Researcher: The target is the anaerobic ribonucleoside-triphosphate reductase-activating protein from Erysipelotrichaceae.

Target sequence: MRYHNITKDDMLNGKGLRSVLWLAGCDHACPGCHNPITWSLQGGIEFDEEAKAELFASLDNDYIDGVTLSGGDPLNLHNRKDVTTLVKELKEKFPNKSVWVYTGYLYDDVKDLELMEYIDVLVDGKFIEAQLSPSIPWVGSSNQKVIDVKKTREADRIIVV

Starting minibinder: MSEEEKKLKELGKEIKEKYEGKVVDFDFILNEFEKLKEEHGLPDLTIRPRENPRGEKKLTVDLGEVKVVVQFKRVGDMGRVQVFIR

Computed backbone of the complex, before any changes:
Amino acid sequence: MRYHNITKDDMLNGKGLRSVLWLAGCDHACPGCHNPITWSLQGGIEFDEEAKAELFASLDNDYIDGVTLSGGDPLNLHNRKDVTTLVKELKEKFPNKSVWVYTGYLYDDVKDLELMEYIDVLVDGKFIEAQLSPSIPWVGSSNQKVIDVKKTREADRIIVV
Amino acid sequence: MSEEEKKLKELGKEIKEKYEGKVVDFDFILNEFEKLKEEHGLPDLTIRPRENPRGEKKLTVDLGEVKVVVQFKRVGDMGRVQVFIR
Repeated sequence: MRYHNITKDDMLNGKGLRSVLWLAGCDHACPGCHNPITWSLQGGIEFDEEAKAELFASLDNDYIDGVTLSGGDPLNLHNRKDVTTLVKELKEKFPNKSVWVYTGYLYDDVKDLELMEYIDVLVDGKFIEAQLSPSIPWVGSSNQKVIDVKKTREADRIIVV
Repeated sequence: MSEEEKKLKELGKEIKEKYEGKVVDFDFILNEFEKLKEEHGLPDLTIRPRENPRGEKKLTVDLGEVKVVVQFKRVGDMGRVQVFIR
């Protein structure tokens, strides 16, 4: 998989202070999307061992609450295998840090993926410009849900954070 | 904690008290931060502007054990301020 950036000390893309991995690849092509540069699967650079080492080093600080996967769509079909491997490694090395994933898919469309066992929060749904909601934390538009994945899987109904 | 670290913490608290939750222009808040750092006796402090791929801007100052982050959730051409101090 490919990525555009690893940003540090982010507090807008998940609870607390976080590192954010901005992955390449998105098929949604949402009108008014804030990151159209991230749509191409050929964009960015290879997420190699050096990139993984940078990400993991950024999480090795007591004031960092976790990691967020965003960008294009981390759950694009071309990203799913590599994202599954990454979130498994993240939970093995940092069991006390939260993993957040942003996706344009809906929870019901991705709930059976293996990676869902290793993420704490899914922010689902496409960005919808007509529903732009700057006052709602962690979402771009009001149709998106901030889903507690563990509680949702246990209850077999969507439980928001 | 050093005297400079204490000053930075107080600077961060003032920014948070005045601006957290408010929708402001980025250049305005950068100028305010530059002005207030001098008033708090930190004229040589480097304030680092950053922007993520979503276009969300932030100002970061890191000095020893103290870190101040001011981040902006985009509202049109302006941003809603959030402040982190450690």

Modeller: All structures and effects here come from computational predictions of the interface, not from measurements.

Researcher: Will E56I, K67R and R74M let the binder engage the target more strongly?

Modeller: No, far less strongly, by prediction. In the parent sequence, E56 hydrogen-bonds to target N13, K67 forms a salt bridge with target D9, and R74 only grazes the target. Isoleucine cannot make that hydrogen bond, but the mutant has no reliable pose, and no single mutation can be blamed.

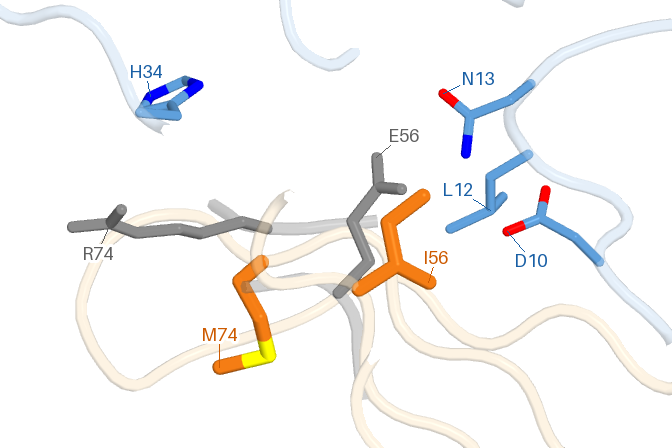
E56I and R74M, overlaid on the parent pose near target D10, L12, N13 and H34, with old side chains gray, new ones orange and target residues blue. Each close-up shows one of several predicted models, with close polar atoms joined by dashes; the description keeps to bonds found in a majority of the models.

Researcher: Is predicted binding enhanced by Q71N, Q82A and R86K?

Modeller: No, diminished. Binder Q71 hydrogen-bonds to target D10 and the M11 backbone, Q82 lies against target M11 and L12, and R86 touches target Y63. All three side chains shrink, and the new placement is uncertain.

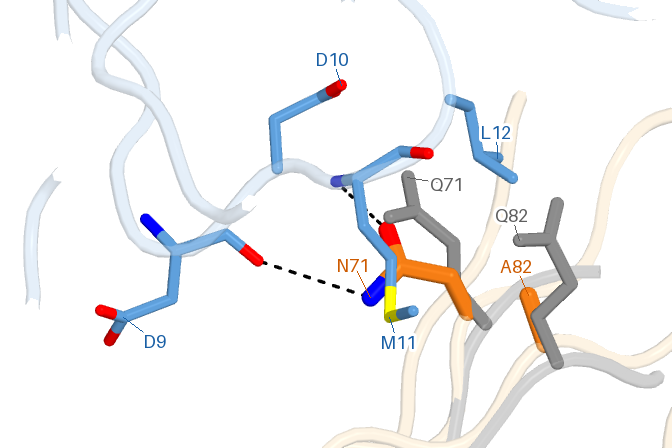
Q71N and Q82A beside target D9, D10, M11 and L12.

Researcher: Would P53Y, E56V and R74D help or hurt?

Modeller: Hurt badly, the prediction says, with no dependable pose. The binder's loop residue P53 rests on target W22, where tyrosine adds bulk and removes proline's rigidity. Valine also gives up the polar tip of E56. Either could matter, as could the charge reversal at 74.

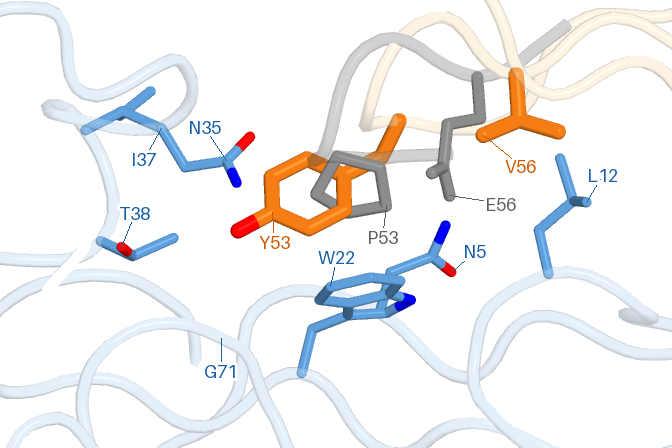
P53Y and E56V with target L12, W22, I37 and T38.

Researcher: Evaluate R86K alone: better binder, worse or equivalent?

Modeller: Equivalent, as modelled. Lysine lies against target Y63 as arginine does, so either long, positive side chain seems to serve. The parent sequence stays unchanged.

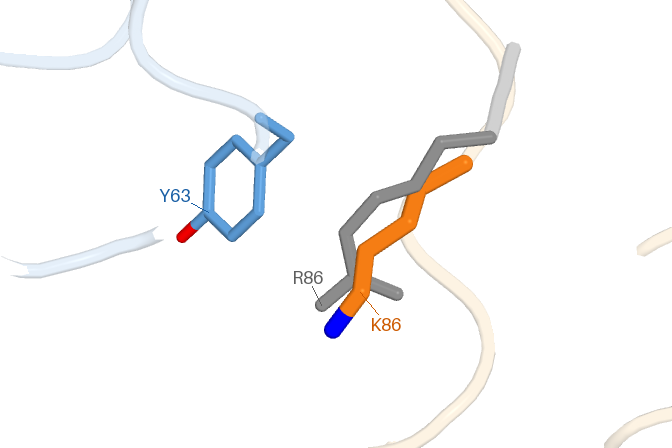
R86K beside target Y63.

Researcher: Tighter or looser binding after E56T, R80A and Q82S?

Modeller: Much looser, by prediction, and the pose is unresolved. Binder R80 only brushes target P134 and S135. Threonine and serine remain polar, but may be too short to reach target N13 from 56 or cover target M11 and L12 from 82.

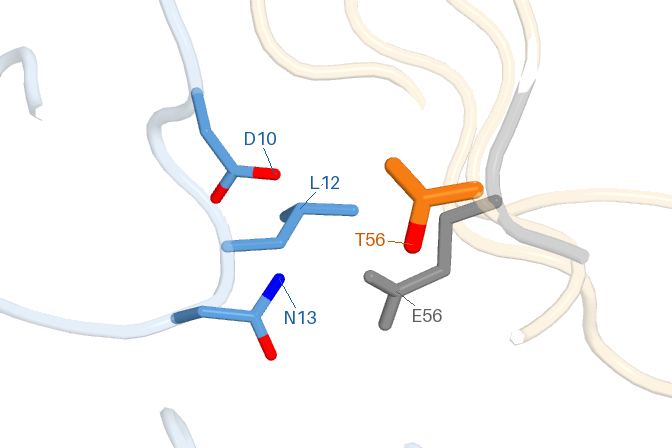
E56T, overlaid on the parent pose near target D10, L12 and N13.

Researcher: Will E56R, K73R and F84L strengthen engagement?

Modeller: No, it is predicted to be far weaker. Binder E56 sits near the like-charged target D10, so reversing its charge looks attractive. But K73 hydrogen-bonds to the backbone of target P134, I136 and V139, and F84 covers target M11 and L17. With all three replaced, no convincing complex emerges.

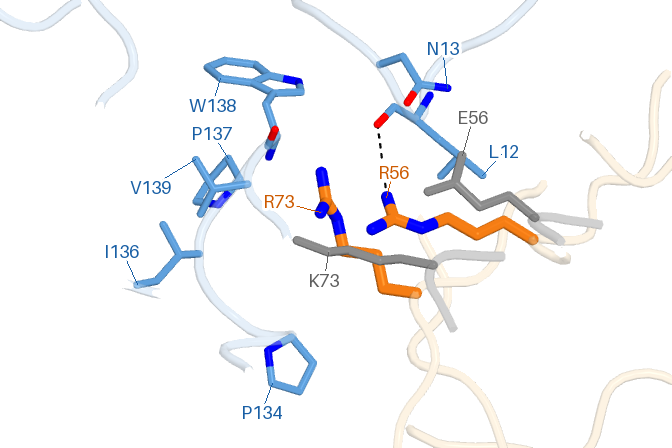
K73R and E56R with target L12, N13, P134, I136 and V139.

Researcher: Is binding enhanced by E56D alone?

Modeller: No, the prediction is greatly diminished, with no trustworthy pose. Aspartate keeps the charge but is one carbon shorter. I infer that the binder's third strand needs glutamate's particular reach to lie along target L12 and bond to N13.

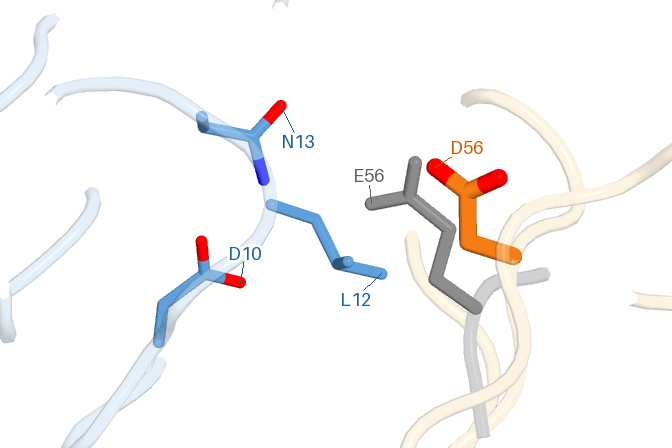
E56D beside target D10, L12 and N13.

Researcher: Would E56D help or hurt alongside Q71N and V75A?

Modeller: The combination is predicted to hurt greatly, again without a settled pose. Alanine trims the side chain that touches target P134, but E56D is damaging enough alone that we learn little about its companions.

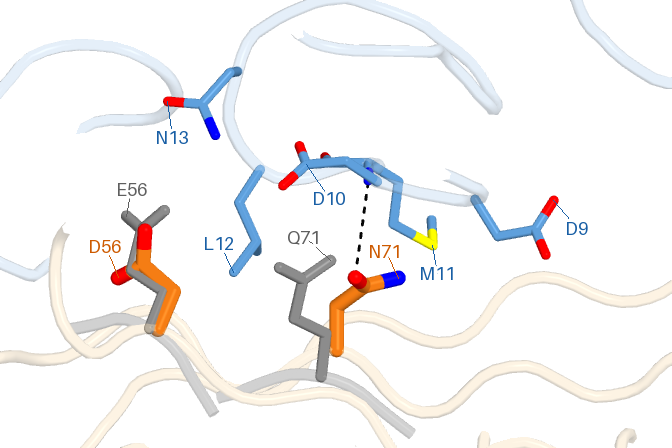
Q71N and E56D with target D9 through N13.

Researcher: How do R54Y, K58Q and R74K compare with the parent sequence?

Modeller: A far worse binder, as computed. Binder R54 lies against target W22 and hydrogen-bonds to N13 and S70, while K58 bonds to the backbone of target K8 and D9. Tyrosine probably cannot reproduce arginine's spread of hydrogen bonds, though the uncertain pose and accompanying mutations leave that open.

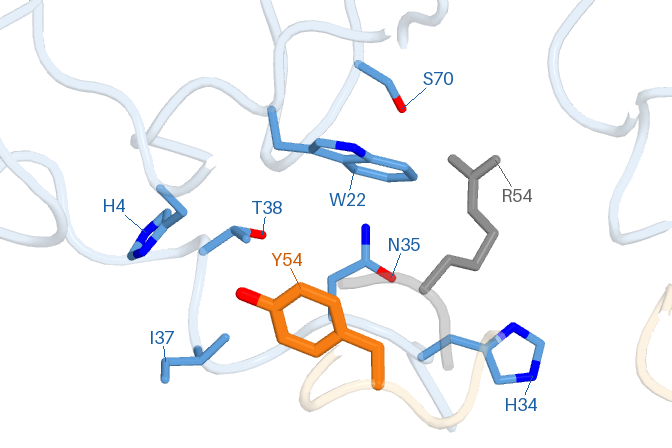
R54Y, overlaid on the parent pose near target W22, N35 and S70.

Researcher: Tighter or looser after K67R alone?

Modeller: Much looser, by prediction. K67, on the binder's fourth strand, touches target Y63 and pairs with D9. Arginine keeps the charge, yet no reliable pose results. The contacts don't explain this, but positive charge alone is evidently not enough.

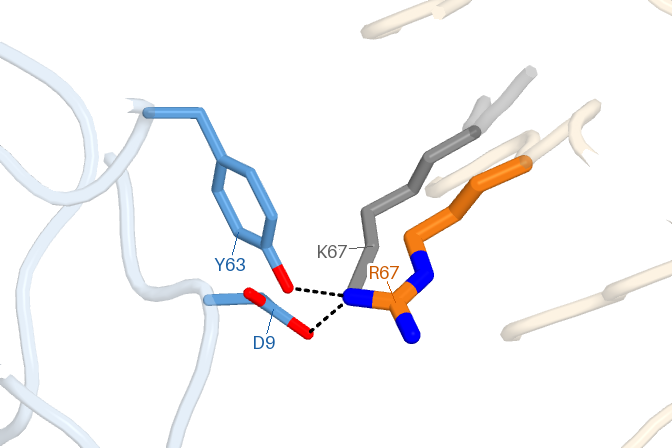
K67R beside target D9 and Y63.

Researcher: Will K67L, V69A and R74W give stronger engagement?

Modeller: No, far weaker in the model, which cannot place the binder securely. Leucine cannot pair with target D9, alanine offers target M11 less surface than V69 does, and tryptophan adds bulk at the interface's edge. Their effects cannot be separated.

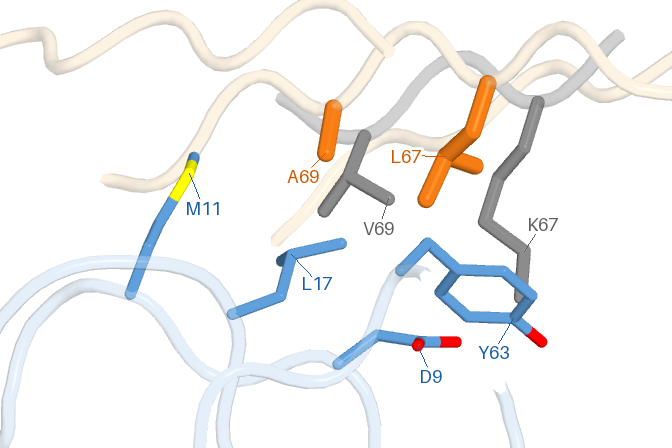
K67L and V69A with target D9, M11, L17 and Y63.

Researcher: Is binding enhanced by Q82L?

Modeller: Yes, predicted binding is enhanced. On the binder's fifth strand, leucine touches target M11 and L12 just as glutamine does, and its hydrocarbon probably suits those greasy side chains better than an amide. Elsewhere, binder V69 gains contact with target D9, and K73 loses its bond to the target V139 backbone. This mutant becomes the parent sequence.

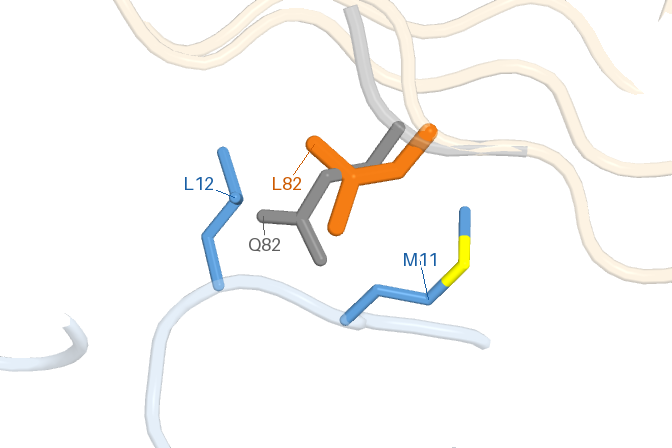
Q82L beside target M11 and L12.

Researcher: Would R50Q, K58I and K67F help or hurt?

Modeller: Help, the prediction says. R50 has no steady contact, whereas Q50 touches target K8 and hydrogen-bonds to its backbone. I58 gives up lysine's bond to that backbone and lies against target D9 and D10. F67 trades the salt bridge for hydrophobic contact with target L17 while still touching Y63.

Binder T60 now bonds to target D9, perhaps compensating, and Q71 to the target L12 backbone, while K73 loses its bond to target I136. No mutation can take sole credit, and all three join the parent sequence.

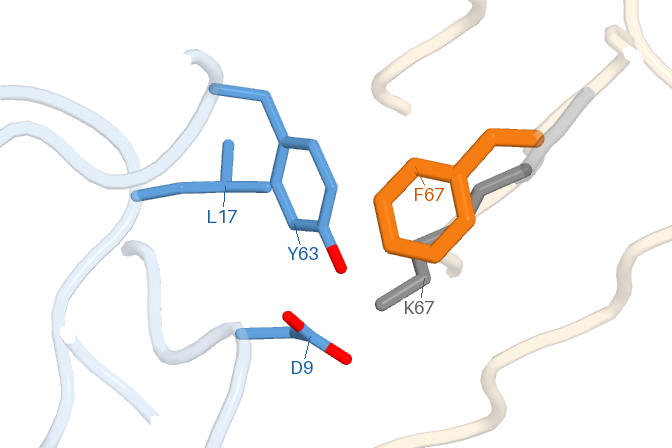
K67F beside target D9, L17 and Y63.

Researcher: Evaluate Q71F: better, worse or equivalent?

Modeller: A far worse binder, by prediction, with no credible pose. Binder Q71 hydrogen-bonds to target D10 and the backbone of M11 and L12. Phenylalanine cannot do that and may crowd the site, despite its hydrophobic neighbours.

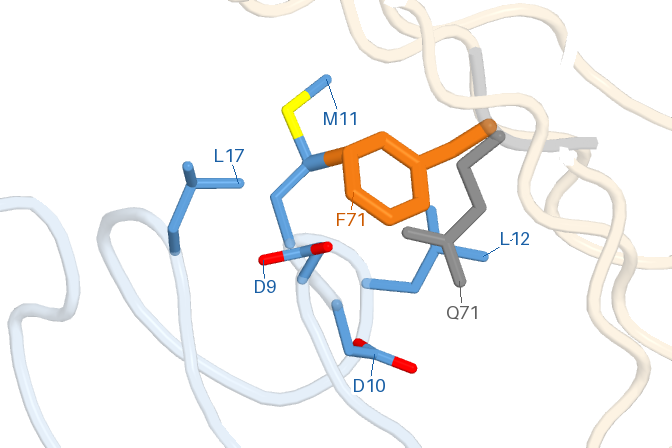
Q71F with target D9 through L12 and L17.

Researcher: Tighter or looser after Q71N alone?

Modeller: Tighter, as modelled. Asparagine keeps the bond to the target M11 backbone, exchanges those to D10 and L12 for one to the D9 backbone, and touches D10, M11 and L12. The shorter amide may fit this stretch better, even though binder N52 loses its contacts with target T7 and D10. Q71N joins the parent sequence. Its earlier appearances involved other mutations and a different parent, so they don't count against it individually.

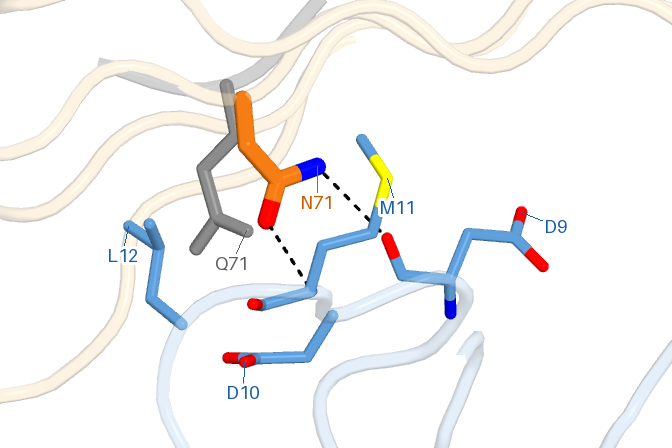
Q71N beside target D9, D10, M11 and L12.

Researcher: Will I58A let the binder engage more strongly?

Modeller: No, far less strongly, by prediction. Isoleucine lies against target D9 and D10, while alanine makes no lasting contact, suggesting that this position needs bulk. Binder N52 regains target T7, but P53 loses target T38. The parent sequence keeps I58.

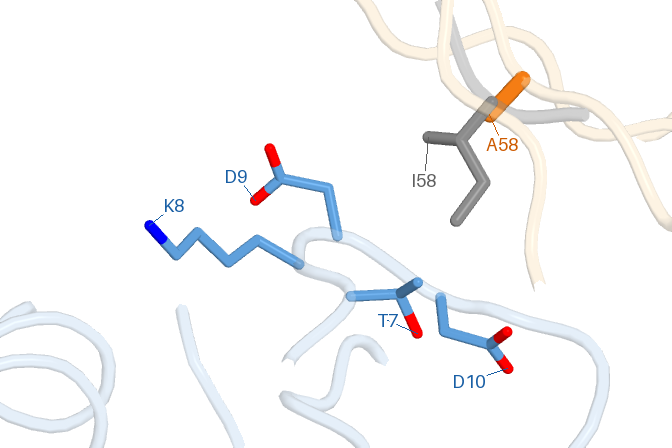
I58A beside target T7, K8, D9 and D10.

Researcher: Which design is best overall?

Modeller: The one carrying R50Q, K58I, K67F, Q71N and Q82L. It is predicted to bind far better than the start, with a confidently modelled interface.

Final sequence: MSEEEKKLKELGKEIKEKYEGKVVDFDFILNEFEKLKEEHGLPDLTIRPQENPRGEKILTVDLGEVFVVVNFKRVGDMGRVLVFIR

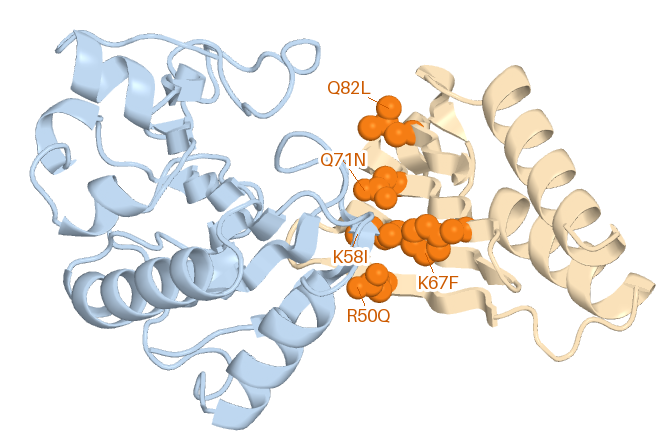
The final complex, with the target pale blue, the binder pale orange and side chains that differ from the start as orange spheres.

Researcher: What does this target want from a binder?

Modeller: The predictions favor a sheet that covers target K8 through N13 with a mix of hydrophobic and polar side chains. Single mutations support leucine at binder position 82 against target M11 and L12, a short amide at 71 for the target backbone, glutamate at 56 reaching target N13, and isoleucine's bulk at 58. Position 86 accepts arginine or lysine beside target Y63.

Q50 at target K8 and F67 at target Y63 are supported only as a group with I58. The modelled interface also uses binder P53 and R54 at target W22, V69 and F84 at target M11, and K73 at the target P134 backbone, though none is varied alone.

The predictions disfavor shortening 56 or 58, an aromatic ring at 71, and arginine at 67. Here, keeping a residue's charge is no guarantee of keeping its fit.